Engineer: The target is an isochorismatase family protein from Rhizobium, possibly a single domain of it, and the site spans strands, loops and a helix.

The target sequence is MGGSHIVALRSSLPSFACPDHDGTGVDTLVVAGASTSGCVRATVMDAVQSGFNVLVPADCCADRALAPHEANLYDMHQKYADVTDADHIERWFFSL

The starting 66-residue minibinder is QKQYYKNILRGFYLQAFLKHKQGKYSASEAIAIFLEKMSSVPSDDEFDEEKKKLMKKLVKKLKENQ

Structure prediction before any mutation:
């Protein structure tokens, strides 16, 4: 059975309205796993409602059916999260 | 269908790499955890090849000798 994987990141960019816990500085979550339309979608929605910036590496998400996979990635990208890929996340956060 | 497991493997790779960069895992811990996570994906010629490719990538990134 699938599940979501979360990696909490400290963004190098200024965060103006981010709810922050003293001592952690976490403002961004990378959410991946399976299934895209199930656990991943649910985790992304919870993270967004908690005030995090959410990145979803599409090439690290899996679903049994292509149509739900693509539809949920599209929907998340339109309003809730930044849907990107693993390469971009590697370069952006850790090349600075 | 085969893309399903390849994407899962890539997620395990990304998780190990990012946790190392955040200081949560040493380089050796990142490799060990990735090996453990890969075992949850079925053994198959194509998946085993993807596992090898991602392990090489992880080791290269962790060395930072490039």
């Amino acid at each position: 059975m699938g599940g979501s994987h979360i990696v909490a990141l400290r963004s190098s960019l200024p965060s103006f309205a981010c709810p922050d816990h003293d001592g952690t500085g976490v403002d961004t979550l990378v959410v991946a796993g399976a299934s895209t339309s199930g656990c991943v979608r649910a985790t992304v929605m919870d993270a967004v409602q908690s005030g995090f910036n959410v990145l979803v590496p599409a090439d690290c998400c899996a679903d049994r059916a292509l149509a739900p996979h693509e539809a949920n990635l599209y929907d998340m990208h339109q309003k809730y999260a930044d849907v990107t890929d693993a390469d971009h996340i590697e370069r952006w956060f850790f090349s600075l | 269908q085969k893309q399903y497991y390849k994407n899962i493997l890539r997620g395990f790779y990304l998780q190990a790499f990012l946790k190392h960069k955040q200081g949560k895992y040493s380089a050796s811990e990142a490799i060990a955890i990735f090996l453990e996570k890969m075992s949850s994906v079925p053994s198959d010629d194509e998946f085993d090849e993807e596992k090898k490719k991602l392990m090489k990538k992880l080791v290269k990134k962790l060395k930072e000798n490039q």

Analyst: Every structure and outcome here is a computational prediction, with no assay behind it. The binder's first helix lies across the target's strand residues, including Val7 and Val30, its Ala58 to Arg64 loop, and its helical stretch from Ala86 to Phe94, which the binder's third helix also reaches.

Engineer: I only have budget for variants that improve binding. Does K57R qualify?

Analyst: It doesn't; predicted binding is flat. Either positive side chain on the third helix forms salt bridges with the target's Asp87 and Glu90. The starting sequence remains the working design.

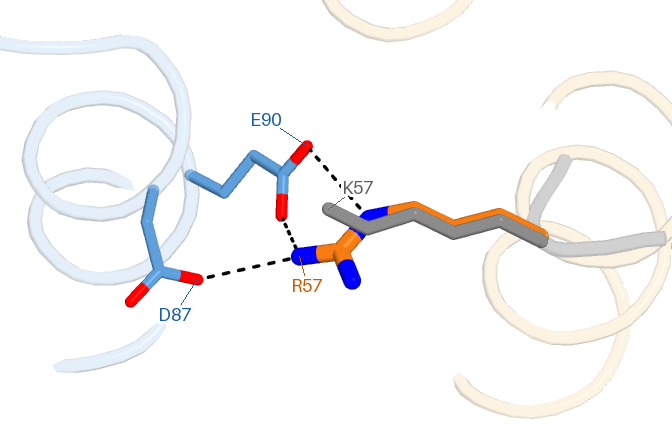
K57R beside target Asp87 and Glu90, with the old side chain gray, the new one orange and target residues blue. Only one of the repeated predictions is pictured each time, with dashes for its possible hydrogen bonds; a bond that most other predictions lack is treated as absent in the text.

Engineer: Which direction does affinity move with K24Q?

Analyst: Nowhere; the prediction stays put. Neither side chain makes lasting contact with the target from this loop position, and the lysine stays.

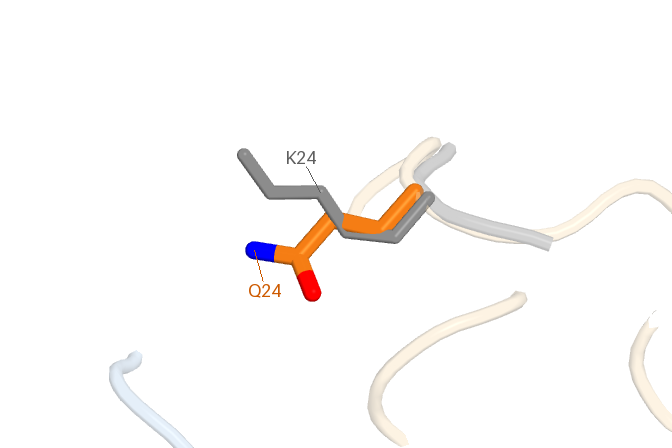
K24Q, with no target residue near enough to draw.

Engineer: Does K21R leave binding intact?

Analyst: Yes, essentially untouched in the prediction. This first-helix residue shifts from target Phe94 to Phe93, trading one aromatic neighbor for another, while binder Lys57 loses its salt bridge to target Asp87. The mutation isn't kept.

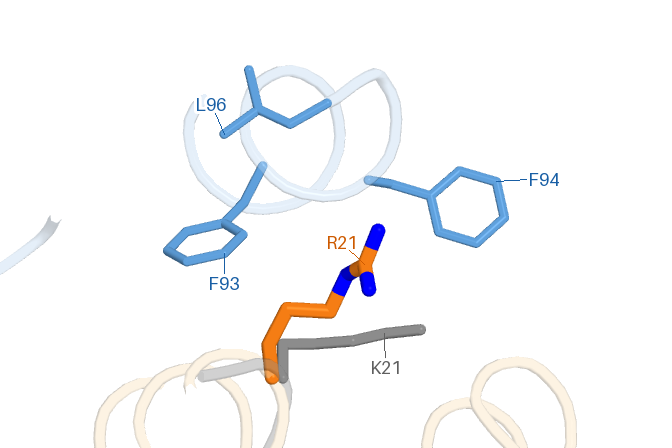
K21R near target Phe93, Phe94 and Leu96.

Engineer: What happens to affinity with R10W/F12Y/L14M/Q22H?

Analyst: Predicted affinity falls sharply, and the binder can't be placed reliably. In the working design, which stands, Arg10 pairs with target Asp59, Phe12 meets target His5, Leu14 nestles among target Pro57, Cys60, Ala86 and Ile89, and Gln22 hydrogen-bonds to the backbone of target Ala8. With all these first-helix positions changed together, none can be singled out.

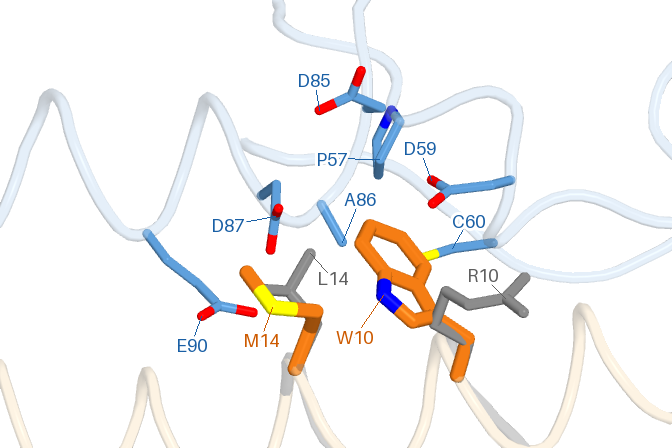
L14M and R10W laid onto the earlier pose, near target Pro57, Asp59, Cys60 and Ala86.

Engineer: Assess whether F17Q/K21H damages binding.

Analyst: It doesn't; modelled binding is stable, so the working design is unchanged. Binder Gln17 lies against target Glu90 and Phe94 as the phenylalanine does, suggesting that a ring is optional there. Binder His21 reaches target Phe93 as well as Phe94, while the binder's Leu18 loses target Val30 and its Lys57 loses target Glu90.

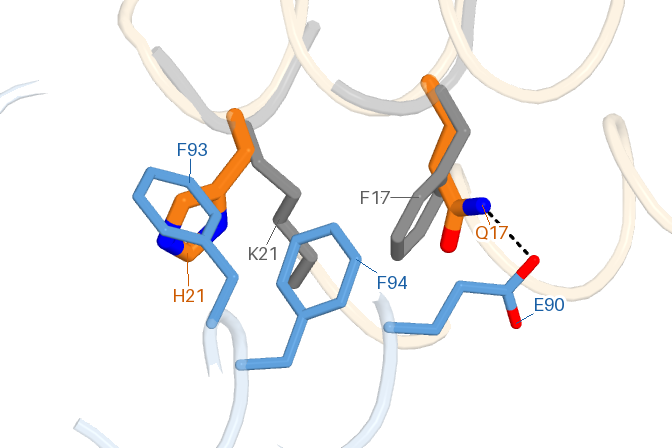
F17Q/K21H beside target Glu90, Phe93 and Phe94.

Engineer: Does R10K/Q15M/K21R/Q22A qualify for my budget?

Analyst: It qualifies; predicted binding goes up, and this becomes the working design. Binder Lys10 keeps the salt bridge to target Asp59 but loses arginine's hydrogen bond to that residue's backbone. Binder Met15 leaves target Val7 and only grazes Ile6, Val30 and Ala32. The binder's Arg21 stays on target Phe94, and its Ala22 gives up target Ala8 and Leu9. These contacts don't explain the gain.

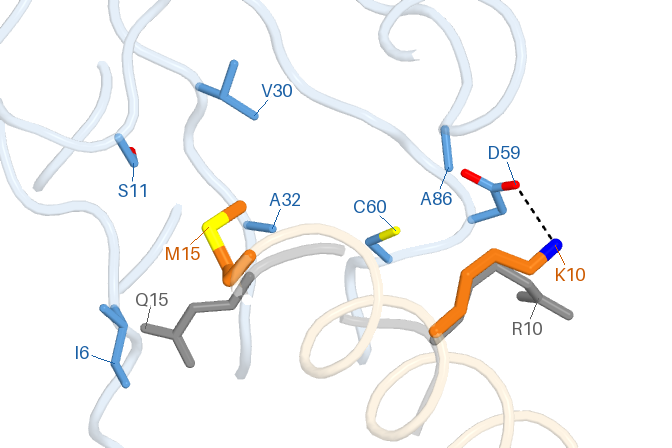
R10K and Q15M among target Ile6, Val30, Ala32, Asp59, Cys60 and Ala86.

Engineer: Which way does affinity move with Y4A/Y13N?

Analyst: Downward, as computed, so both first-helix tyrosines stay. Binder Tyr4 covers target Ala62, Asp63 and Arg64, whereas alanine meets only target Met1. Binder Tyr13 hydrogen-bonds to target Glu90, a contact the shorter asparagine lacks. Either loss could be responsible.

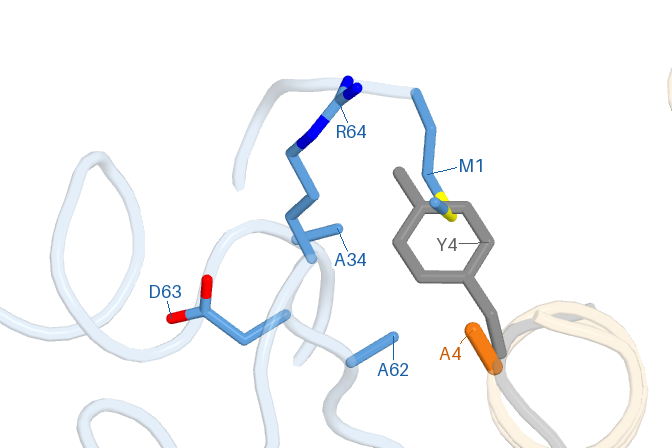
Y4A near target Met1, Ala34, Ala62, Asp63 and Arg64.

Engineer: Does I8S/F12E leave binding intact?

Analyst: No, it severely impairs predicted binding, leaving no trustworthy bound arrangement. In the working design's first helix, Ile8 rests on target Ala62 and Phe12 on target Met1. Polar and charged replacements plausibly remove hydrophobic packing, and both are discarded.

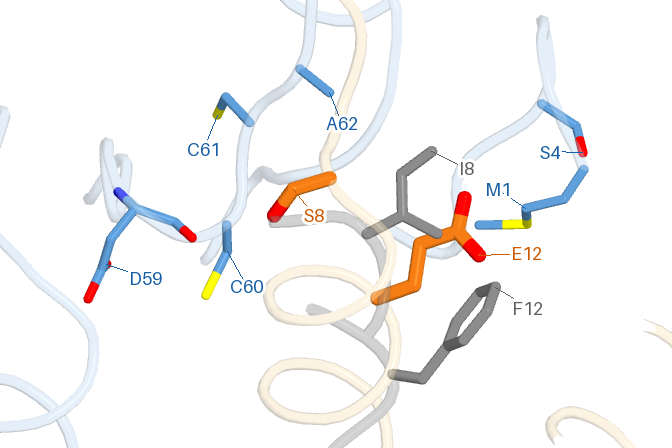
I8S/F12E laid onto the earlier pose, near target Met1, Ser4, Cys61 and Ala62.

Engineer: What happens to affinity when K10Y/F12I is introduced?

Analyst: Modelled affinity falls, so the pair is dropped. Binder Tyr10 still touches target Asp59 and Cys60, but loses Ala86 and has no charge for the salt bridge. Binder Ile12 loses target Met1. The missing charge may matter, though this trial doesn't isolate it.

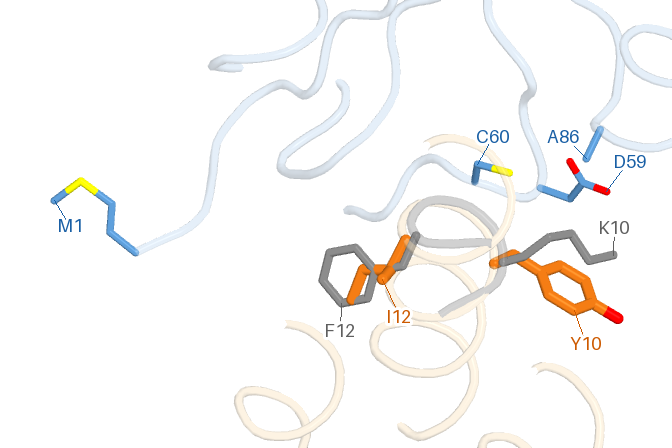
K10Y/F12I beside target Met1, Asp59, Cys60 and Ala86.

Engineer: Assess whether L18Y damages binding.

Analyst: It does; predicted binding suffers badly, and the leucine stays. From the first helix, it sits against target Val30, Ile89 and Phe94. Tyrosine instead meets target Val7, Leu9 and Phe93 and hydrogen-bonds to the Ala8 backbone. Contacts shift along the helix too, with binder Leu14 losing target Cys60. The larger, polar-tipped ring probably fits this hydrophobic spot poorly, and the new hydrogen bond doesn't compensate.

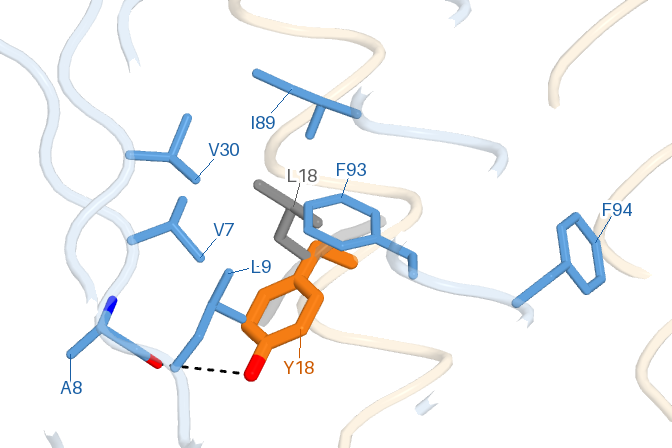
L18Y among target Val7, Ala8, Leu9, Val30, Ile89, Phe93 and Phe94.

Engineer: Does Y4L/K24Y earn a place in my budget?

Analyst: It doesn't; computed binding goes down, and neither mutation is kept. Binder Leu4 touches target Met1 and Ala62 but loses Asp63 and Arg64, perhaps for want of tyrosine's reach. Binder Tyr24 adds a hydrogen bond to the backbone of target Ala8 without rescuing the pair.

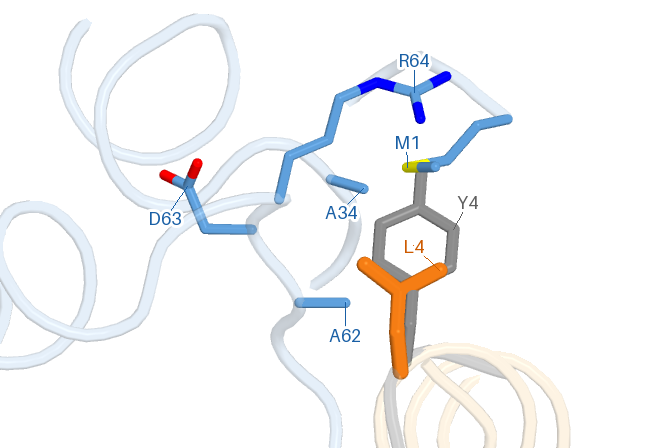
Y4L near target Met1, Ala62, Asp63 and Arg64.

Engineer: Which direction does affinity take with H20F/K57R?

Analyst: Upward in the prediction, making this the working design. First-helix position 20 has no lasting target contact before or after, and binder Arg57 keeps the bridges to target Asp87 and Glu90. Binder Tyr4 regains target Ala34. K57R alone is neutral in the starting design, which hints at H20F or the combination, but the contacts offer no clear cause.

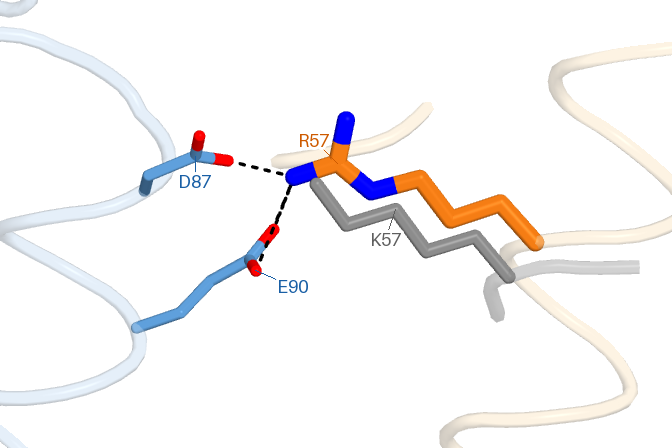
K57R facing target Asp87 and Glu90.

Engineer: Does Y4F/Y5M/K24E/N65K leave binding intact?

Analyst: No, it impairs modelled binding, so the working design stands. Binder Phe4, lacking the hydroxyl, keeps target Ala62 and Asp63 and gains Met1, but loses Ala34 and Arg64. Binder position 5 loses target Met1, third-helix position 65 loses target Phe94, and position 24 stays unengaged. The blame can't be apportioned.

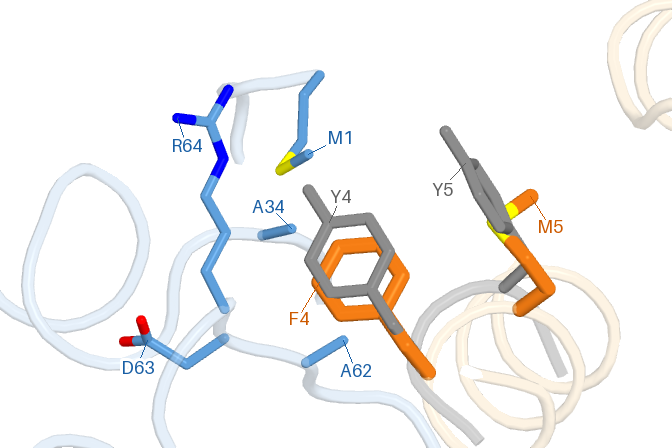
Y4F and Y5M near target Met1, Ala34, Ala62, Asp63 and Arg64.

Engineer: What happens to affinity with Y4N/L18W?

Analyst: Predicted affinity falls steeply, with no dependable placement, and the pair is discarded. Asparagine removes the ring covering the target's loops, while tryptophan replaces a leucine fitted against target Val7, Val30 and Ile89. Crowding there would agree with L18Y, though both mutations may contribute.

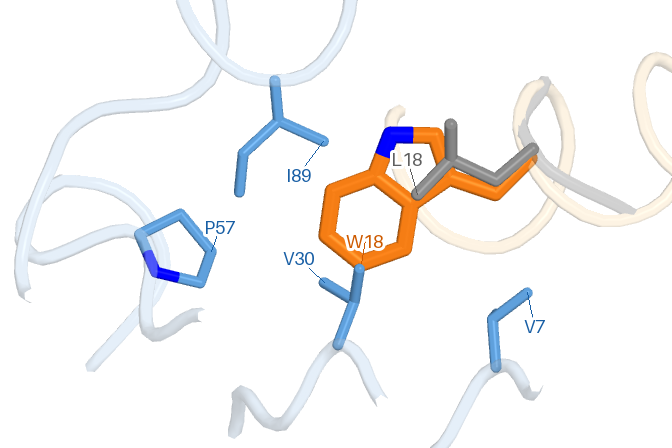
L18W laid onto the earlier pose, among target Val7, Val30, Pro57 and Ile89.

Engineer: Assess whether L14A/R21K damages binding.

Analyst: It does; computed binding suffers greatly, so neither is kept. Binder Leu14 fills the space by target Pro57, Cys60, Ala86 and Ile89, while alanine merely brushes Cys60 and Ala86. Other contacts go too, including binder Arg57's bridge to target Asp87. Binder Lys21 retains target Phe93 and Phe94, so the lost leucine bulk is the likelier cause.

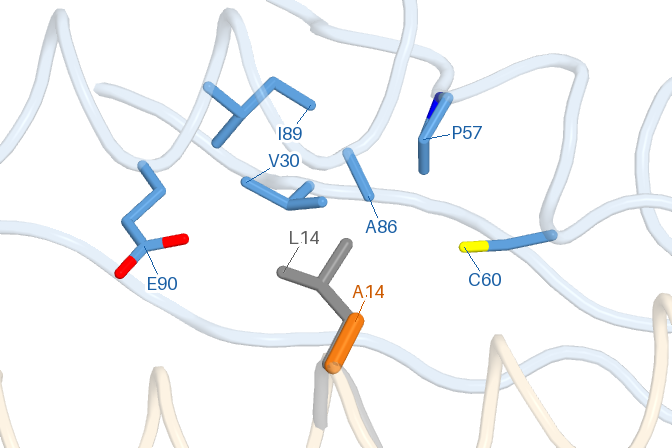
L14A among target Pro57, Cys60, Ala86 and Ile89.

Engineer: Does Q1S qualify for the budget?

Analyst: It qualifies; predicted binding goes up, and it joins the working design. Glutamine at the binder's N-terminus only skims target Arg64, and serine makes no lasting contact, so the gain is unexplained.

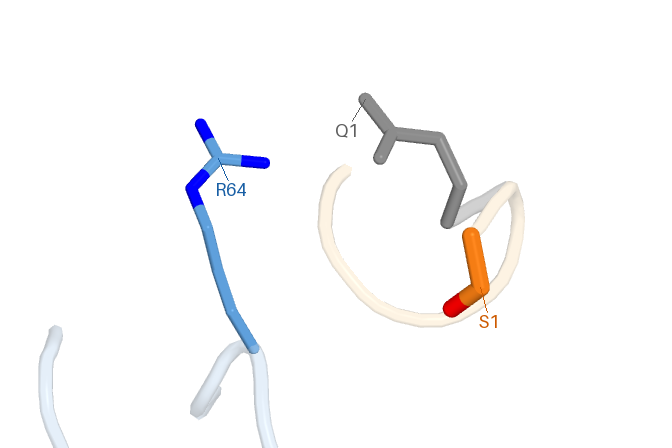
Q1S near target Arg64.

Engineer: Which design is best overall?

Analyst: The one carrying Q1S/R10K/Q15M/H20F/K21R/Q22A/K57R. It is predicted to bind far better than the start, with a confidently modelled interface.

Its sequence is SKQYYKNILKGFYLMAFLKFRAGKYSASEAIAIFLEKMSSVPSDDEFDEEKKKLMKRLVKKLKENQ

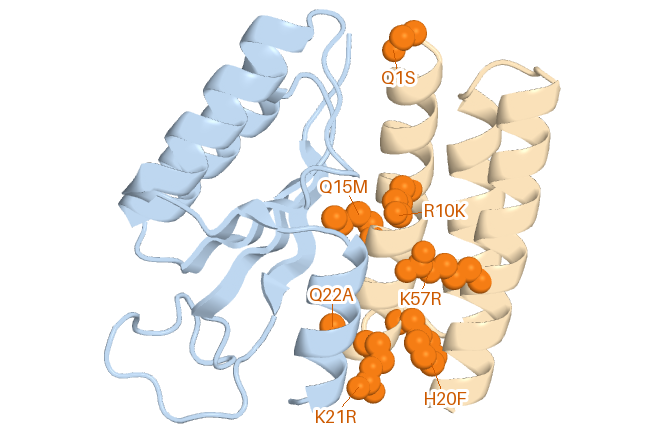
The final complex, with the target pale blue, the binder pale orange and side chains that differ from the start as orange spheres.

Engineer: What does this target want from a binder?

Analyst: The predictions favor a helix with leucines at 14 and 18, covering the target's hydrophobic surface around Val7, Val30, Pro57, Cys60, Ala86 and Ile89. They favor tyrosine at binder position 4 against the target's Ala62 to Arg64 loop, hydrophobic side chains like the binder's Ile8 and Phe12, and its Tyr13 hydrogen-bonding to target Glu90. Positive side chains suit binder position 10, facing target Asp59, and positions 57 and 61, facing the target's acidic Asp87 and Glu90 patch. Binder positions 17 and 21 appear more tolerant.

They argue against a large ring at binder position 18 and, less firmly because those mutations come in groups, against shrinking 14, replacing the tyrosines at 4 and 13, making 8 and 12 polar, or removing the charge at 10.